Student: The target is a bacterial DUF1579 domain-containing protein.

Target sequence: MHDKMPVASAISINPTEPQIVEAEKLIANLCGRWQGVCRTWFEPGKLADESDITGTMAAVVGGQFLKHQYVGTIQGHPRSGEETWVFNAVTKRWQSAWIDSFHMNGAIMFSQGPALEDGCEVFGRYDVGPGVPPWGWKTVLRLHAPERLVIMALNVSPEGDEALAVETTYRRVAEVGNE

Starting minibinder sequence: MFEELIELFRYIFPSKNVMRSFFRKNEDIAYELLDELDSDDEDFDSIDEIIDFLVDVLFEYLIND

Folding the sequences together gives this model.
Amino acid sequence: MHDKMPVASAISINPTEPQIVEAEKLIANLCGRWQGVCRTWFEPGKLADESDITGTMAAVVGGQFLKHQYVGTIQGHPRSGEETWVFNAVTKRWQSAWIDSFHMNGAIMFSQGPALEDGCEVFGRYDVGPGVPPWGWKTVLRLHAPERLVIMALNVSPEGDEALAVETTYRRVAEVGNE
Amino acid sequence: MFEELIELFRYIFPSKNVMRSFFRKNEDIAYELLDELDSDDEDFDSIDEIIDFLVDVLFEYLIND
């Protein structure tokens, strides 16, 4: 009930805003090297591939953007890609841009969505072809523990039906040597 | 036509349901591709059966290219 502080008239680019602090913490906690398993479904309920994957996550471009770069395989063929993540302080939403050598060869997937307690959930649309309403792609990133990270991606029909398409389960890799 | 559709589907997610969605909105393309594949002796009872067949053919080519 006491909210009459004169300081409120000053410009407040306040890094102590809870959502900005939590986003900075998430980015910092995601940084490092990761190794795990990537599971892929080409249709609901039928596992098509389960392959090793390695990734690195680093703060880039002044430190406010997170870059995830990864390398693996899909059905025995090389697969690589990257995601760029940022928390937009104006909209209070996470943004991501994704490119992949297999899943969307030749396109950039832009997605947006809310923060979660231990991660974020973003949604974007992509074009399929003439006459087809855009399909959706939902990505859920959850840092379940300092060393355990799960990134799920769901294909979303124009009618809203969700189907798990890609799931990456990561464990943090200790750095060799120090720092 | 086959090559053009392969090129299109390389730029989207490789999902059979996405391909089905394409053909359900472009049934004329489905019939034309079926004819190009010289499948006029096949017994299909519905457009859905035609689409399932075409999706399987295209998808196998895409993932084994």

Tutor: All structures and effects discussed here come from computation, not from experiment.

Student: The first trial changes S to H at binder position 21, where serine touches and hydrogen-bonds to target W135. True or false: this is predicted to cost some binding.

Tutor: False; predicted binding is retained, and the starting design remains the running best. Histidine keeps both interactions with W135 and also reaches target V132 and P158, apparently to little benefit.

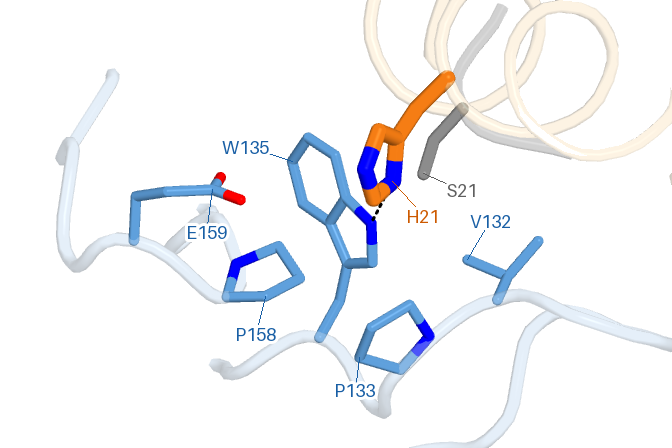
S to H at binder position 21, with the old side chain gray, the new one orange, and target residues including V132, W135 and P158 blue. Throughout, dashed lines are the polar contacts of just the one model drawn; some don't hold up in repeat predictions, and the text doesn't count them.

Student: Next come L to Y at position 8 and N to L at position 17. Binder L8 grazes target V128, and N17 grazes target P44 and W135. Does the pair reduce predicted binding?

Tutor: No, it holds, and neither mutation is kept. Y8 hydrogen-bonds to the target's V128 backbone, and L17 settles against P44 and W135. Binder S21 loses its hydrogen bond, however, so gains and losses may cancel.

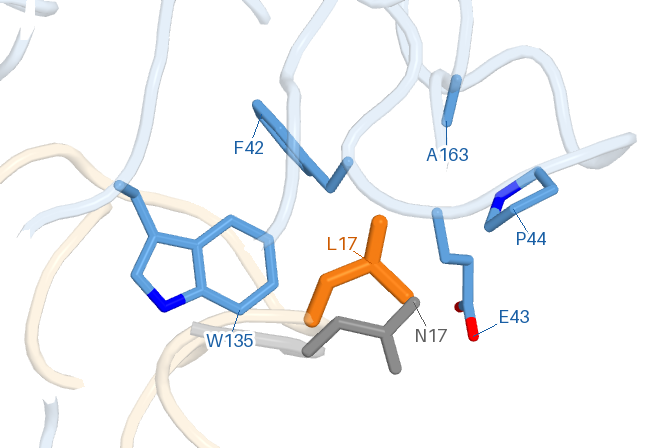
N to L at binder position 17, near target E43, P44 and W135.

Student: Binder F13 lies against target W98, H103, M104, M109, Y126 and W137. True or false: with F to R at position 13, predicted binding falls short of the running best.

Tutor: True, it is expected to bind less well, so F13 stays. Arginine cannot be placed reliably, but this largely aromatic and sulfur-containing pocket probably suits a charge poorly.

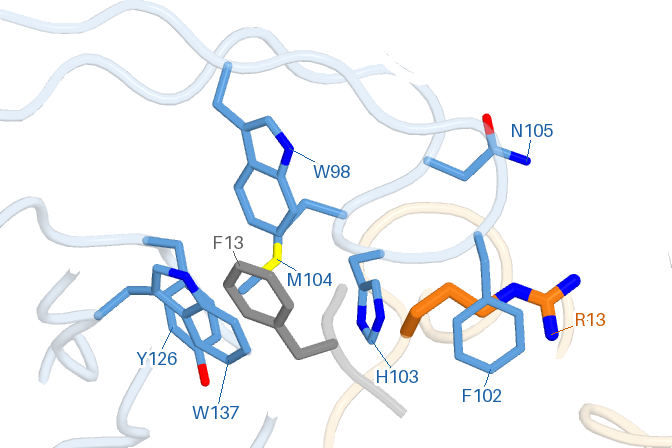
F to R at binder position 13, near target W98, H103, Y126 and W137.

Student: What would you expect from Y to T at position 11 with F to M at position 13? Y11 rests on target N105 and G106, and F13 occupies that pocket.

Tutor: Probably no change in modelled binding, and neither is kept. M13 touches target F102 and H103, while the two new residues make backbone hydrogen bonds with target H103, N105 and G106. These may offset the lost ring contacts.

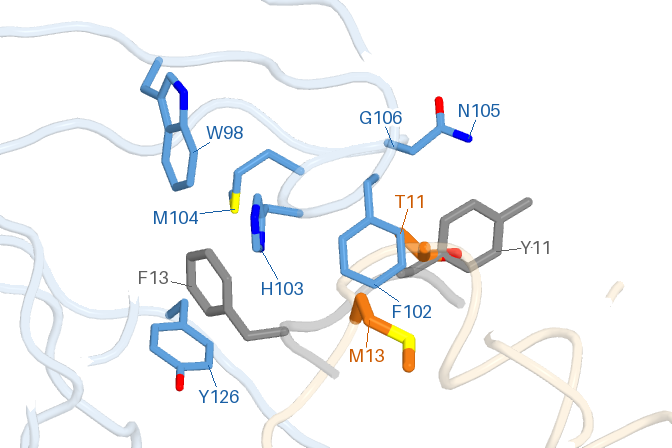
Y to T at binder position 11 and F to M at position 13, near target F102, H103, N105 and G106.

Student: Binder P14 sits against target F42 and F102. True or false: P to S at position 14 would cost some predicted binding.

Tutor: False; it is retained in the model, though P14 stays. Serine only brushes target F42 and H103, but binder R20 gains a salt bridge with target E43, which may compensate.

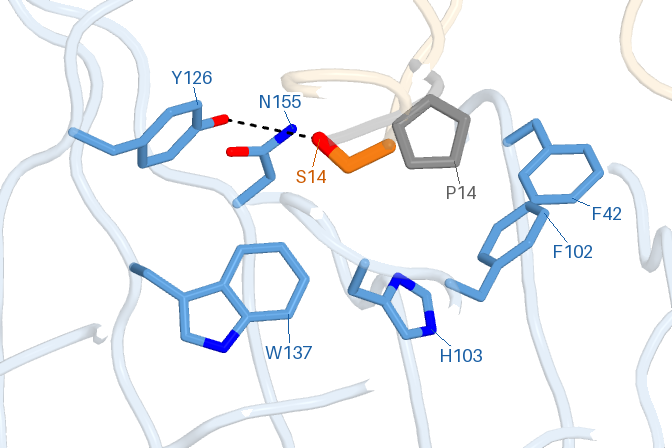
P to S at binder position 14, near target F42, F102 and H103.

Student: Binder V18 contacts target V128 and W135. Does V to I at position 18 reduce predicted binding?

Tutor: Yes, it reduces it, and the mutation is dropped. There is no dependable structure to inspect. Isoleucine is just one carbon larger, so space here may be tight.

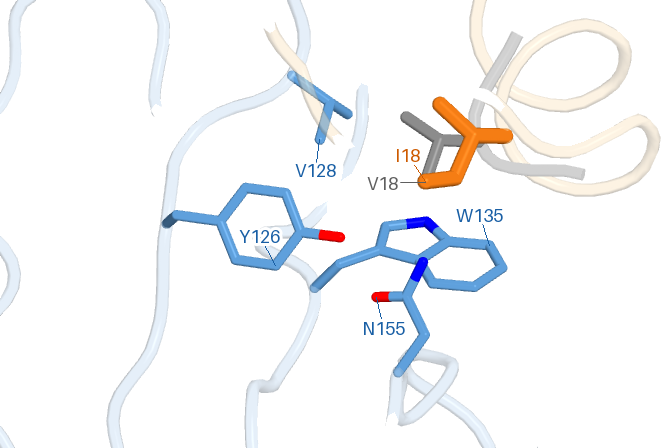
V to I at binder position 18, near target Y126, V128 and W135.

Student: True or false: with P to I at position 14, replacing the proline against target F42 and F102, the binder is no longer expected to match the running best.

Tutor: It is actually predicted to bind better, and becomes the running best. I14 touches the same two phenylalanines, so the partners alone do not explain the gain. Its branched hydrophobic side chain may cover their rings more fully than proline or serine.

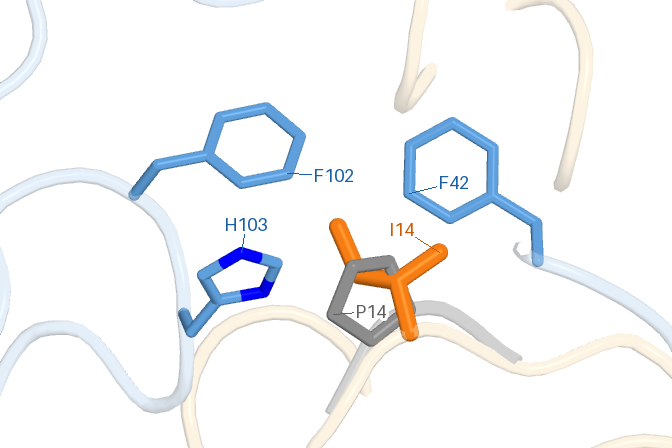
P to I at binder position 14, near target F42, F102 and H103.

Student: With I14 in place, what would you expect from S to Q at position 21, where serine hydrogen-bonds to target W135?

Tutor: Probably no effect on predicted binding, so S21 stays. Like histidine, glutamine preserves the hydrogen bond and extends to target V132 and P158. Reaching that patch seems insufficient by itself.

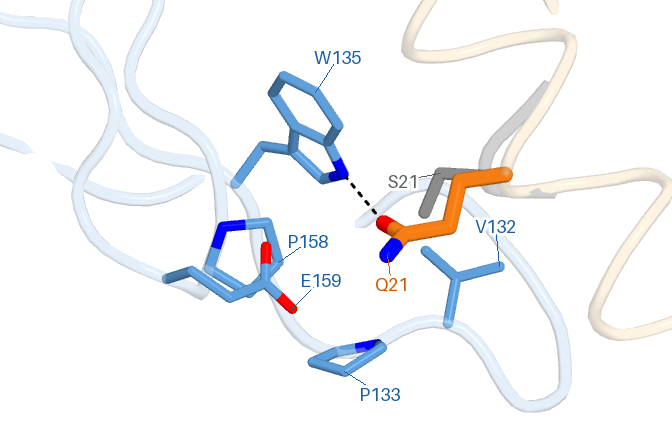
S to Q at binder position 21, near target V132, W135 and P158.

Student: Binder I63, in the fourth helix, leans on target F42. True or false: I to M at position 63 would cost some modelled binding.

Tutor: False; the prediction is about the same, and I63 stays. Methionine also meets F42, suggesting that either hydrophobic side chain can serve.

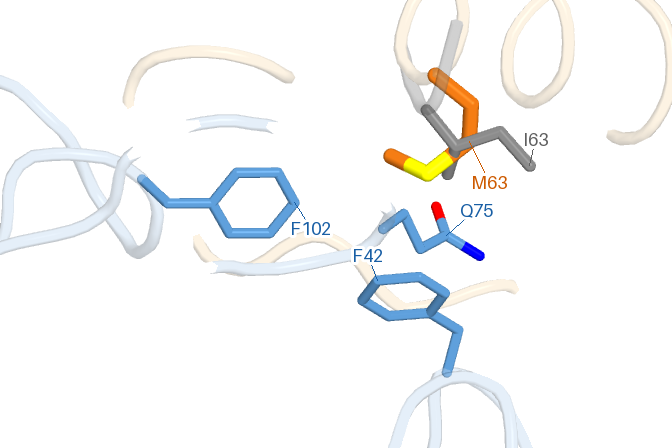
I to M at binder position 63, near target F42, Q75 and F102.

Student: Does V to Y at position 18, replacing the valine against target V128 and W135, reduce predicted binding?

Tutor: Yes, by a large margin, and it is discarded. Tyrosine's placement is uncertain, but a bulky ring faring worse than isoleucine fits the idea of limited room.

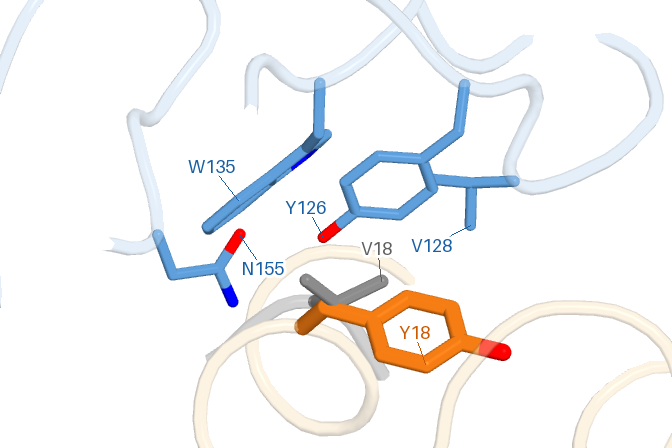
V to Y at binder position 18, near target Y126, V128 and W135.

Student: The next trial repeats V to I at position 18, now alongside I14, with valine still touching target V128 and W135. True or false: predicted binding falls below the running best.

Tutor: True, it is again expected to bind less well, and V18 stays. No reliable arrangement emerges, and I14 does not appear to relieve the suspected crowding.

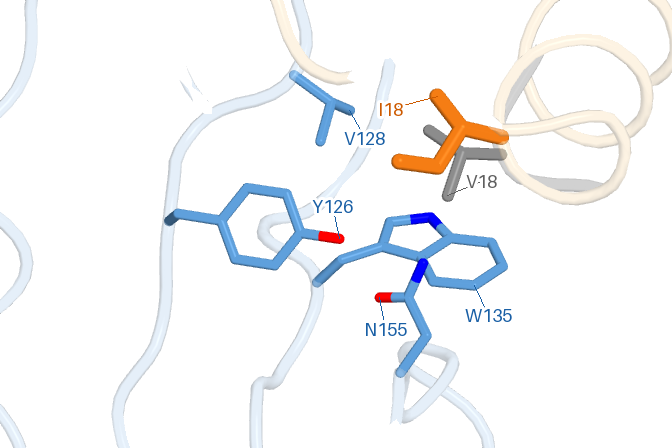
V to I at binder position 18, near target V128, W135 and N155.

Student: What would you expect from R to V at position 10 with S to L at position 21? R10 lightly contacts target F102, M104 and N105, while S21 hydrogen-bonds to target W135.

Tutor: Much weaker predicted binding, so both are dropped. Neither new residue can be located with confidence. Leucine's side chain cannot make the hydrogen bond available to serine, histidine and glutamine, and valine is less favorable in a helix than arginine. Either could contribute.

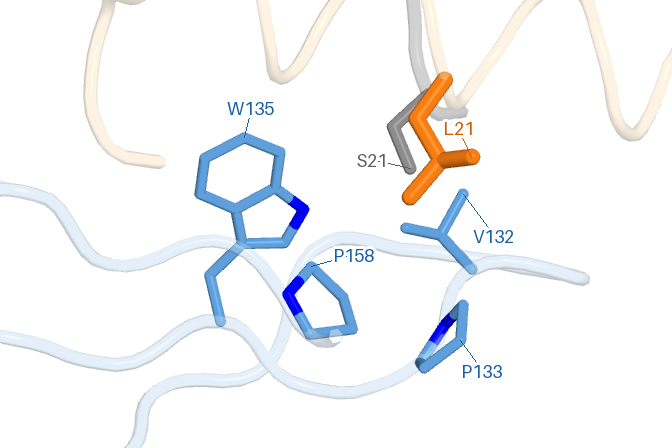
S to L at binder position 21, near target V132, W135 and P158.

Student: In the running best, binder F13 touches target H103, Y126 and W137. True or false: F to P at position 13 would cost some predicted binding.

Tutor: False; the predicted gain is large, and this becomes the running best. P13 nestles against target M104, M109, Y126 and W137. Its neighbors gain backbone hydrogen bonds, I12 with target M104 and I14 with target H103. Proline restricts the backbone, so it may hold the loop in a suitable shape while keeping the pocket's occupant nonpolar.

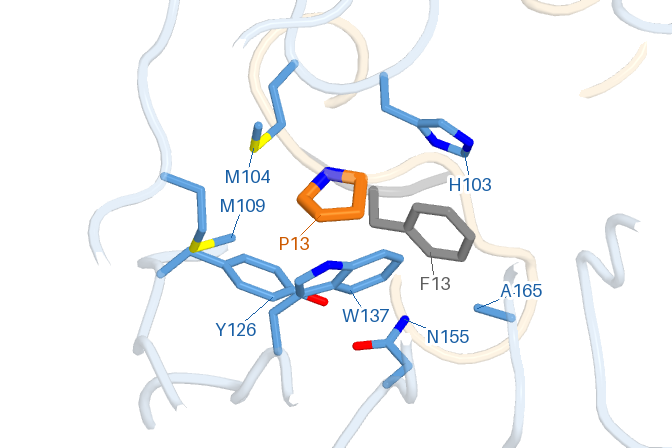
F to P at binder position 13, near target M104, M109, Y126 and W137.

Student: Next come V to P at position 18 and S to H at position 21. Both old residues touch target W135, and V18 also meets target V128. Does the pair reduce predicted binding?

Tutor: No, it increases it, and both join the running best. P18 keeps valine's partners, while H21 hydrogen-bonds to W135 and reaches target V132 and P158. Compact proline may suit this spot near the start of the second helix. Histidine alone makes little difference in the starting design, but neither mutation is tested separately in this one, so the credit belongs to the pair.

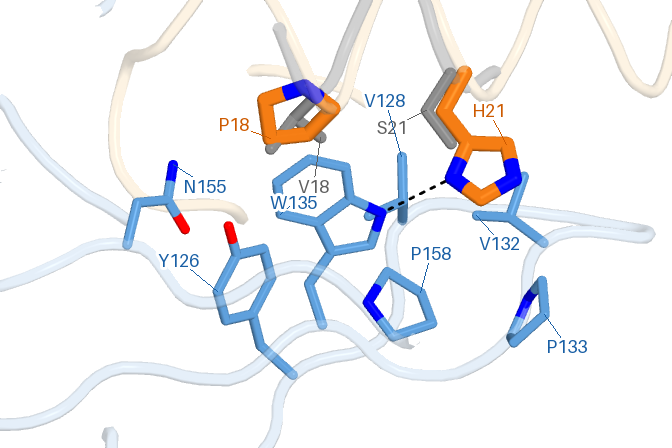
V to P at binder position 18 and S to H at position 21, near target V128, V132, W135 and P158.

Student: Binder Y11 rests on target G106, and binder F22 on target G129 and V132. True or false: with Y to S at position 11 and F to Y at position 22, predicted binding falls behind the running best.

Tutor: False; it is modelled to bind about as well, and neither is kept. S11 only skims target M104, N105 and A107, while Y22 keeps phenylalanine's contacts. The ring at position 11 seems dispensable here.

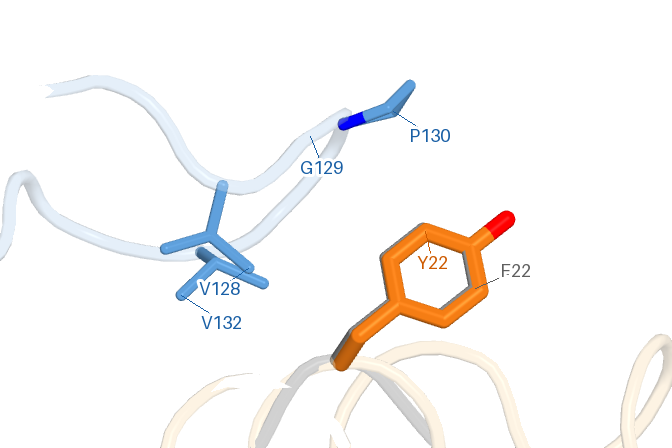
F to Y at binder position 22, near target G129, P130 and V132.

Student: What would you expect from P to R at position 18, where proline lies against target V128 and W135?

Tutor: Weaker predicted binding, so P18 stays. Arginine keeps both partners and adds target Y126, but binder N17 loses contact with target W135, and binder H21 with target V132. The long, charged side chain may displace its neighbors.

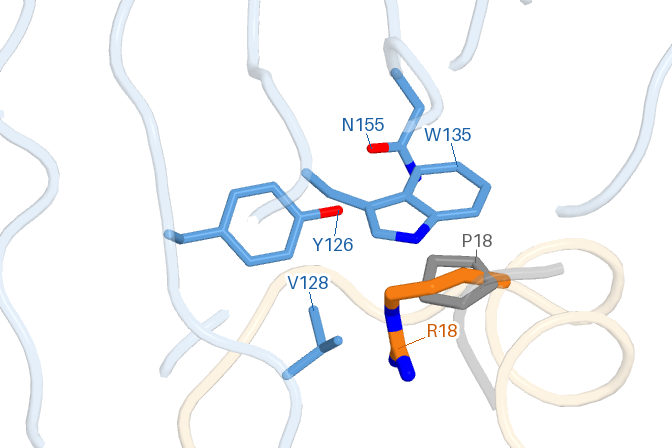
P to R at binder position 18, near target Y126, V128 and W135.

Student: Binder Y11 touches target G106, and binder K25 touches target G131 and V132. True or false: Y to S at position 11 with K to E at position 25 would cost some predicted binding.

Tutor: False; it is retained in the model, and the running best is unchanged. S11 again makes only glancing contact, while E25 keeps lysine's partners. That contact probably depends little on charge.

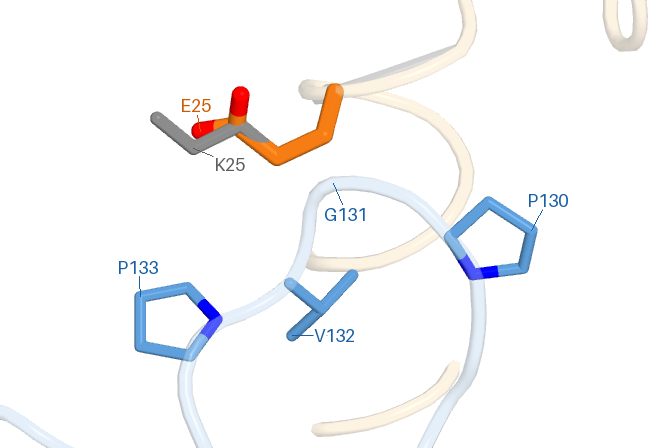
K to E at binder position 25, near target G131 and V132.

Student: Which design is best overall?

Tutor: The one carrying P13, I14, P18 and H21. It is predicted to bind far better than the start, with a confidently modelled interface.

Its sequence is: MFEELIELFRYIPISKNPMRHFFRKNEDIAYELLDELDSDDEDFDSIDEIIDFLVDVLFEYLIND

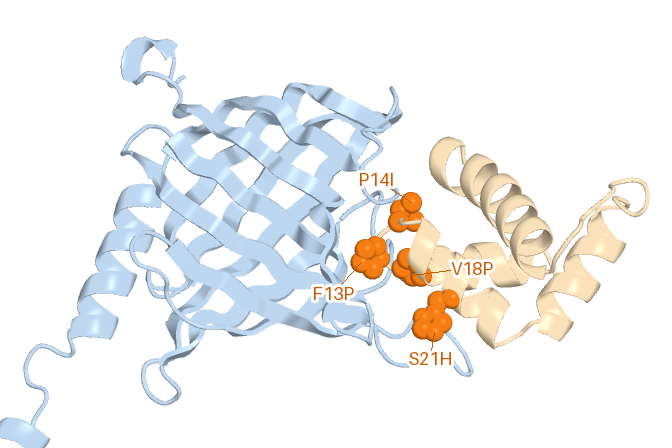
The final complex, with the target pale blue, the binder pale orange, and side chains that differ from the start as orange spheres.

Student: So what does this target want from a binder?

Tutor: The predictions favor a close-fitting, nonpolar loop. Proline at binder position 13 suits the pocket of target M104, M109, Y126 and W137, and isoleucine at 14 suits target F42 and F102, with backbone hydrogen bonds to target H103 and M104 alongside.

In the following helix, they favor a compact residue at 18 against target V128 and W135, and a polar one at 21 that can hydrogen-bond to W135. Proline with histidine is the best pairing tried. Binder positions 8, 11, 17, 22, 25 and 63 tolerate the mutations tried, mostly in pairs, without a clear gain.

The predictions argue against arginine at 13, against isoleucine, tyrosine or arginine at 18, and against combining valine at 10 with leucine at 21. Overall, they seem to favor a good fit at 13, 14 and 18 over extra contacts elsewhere.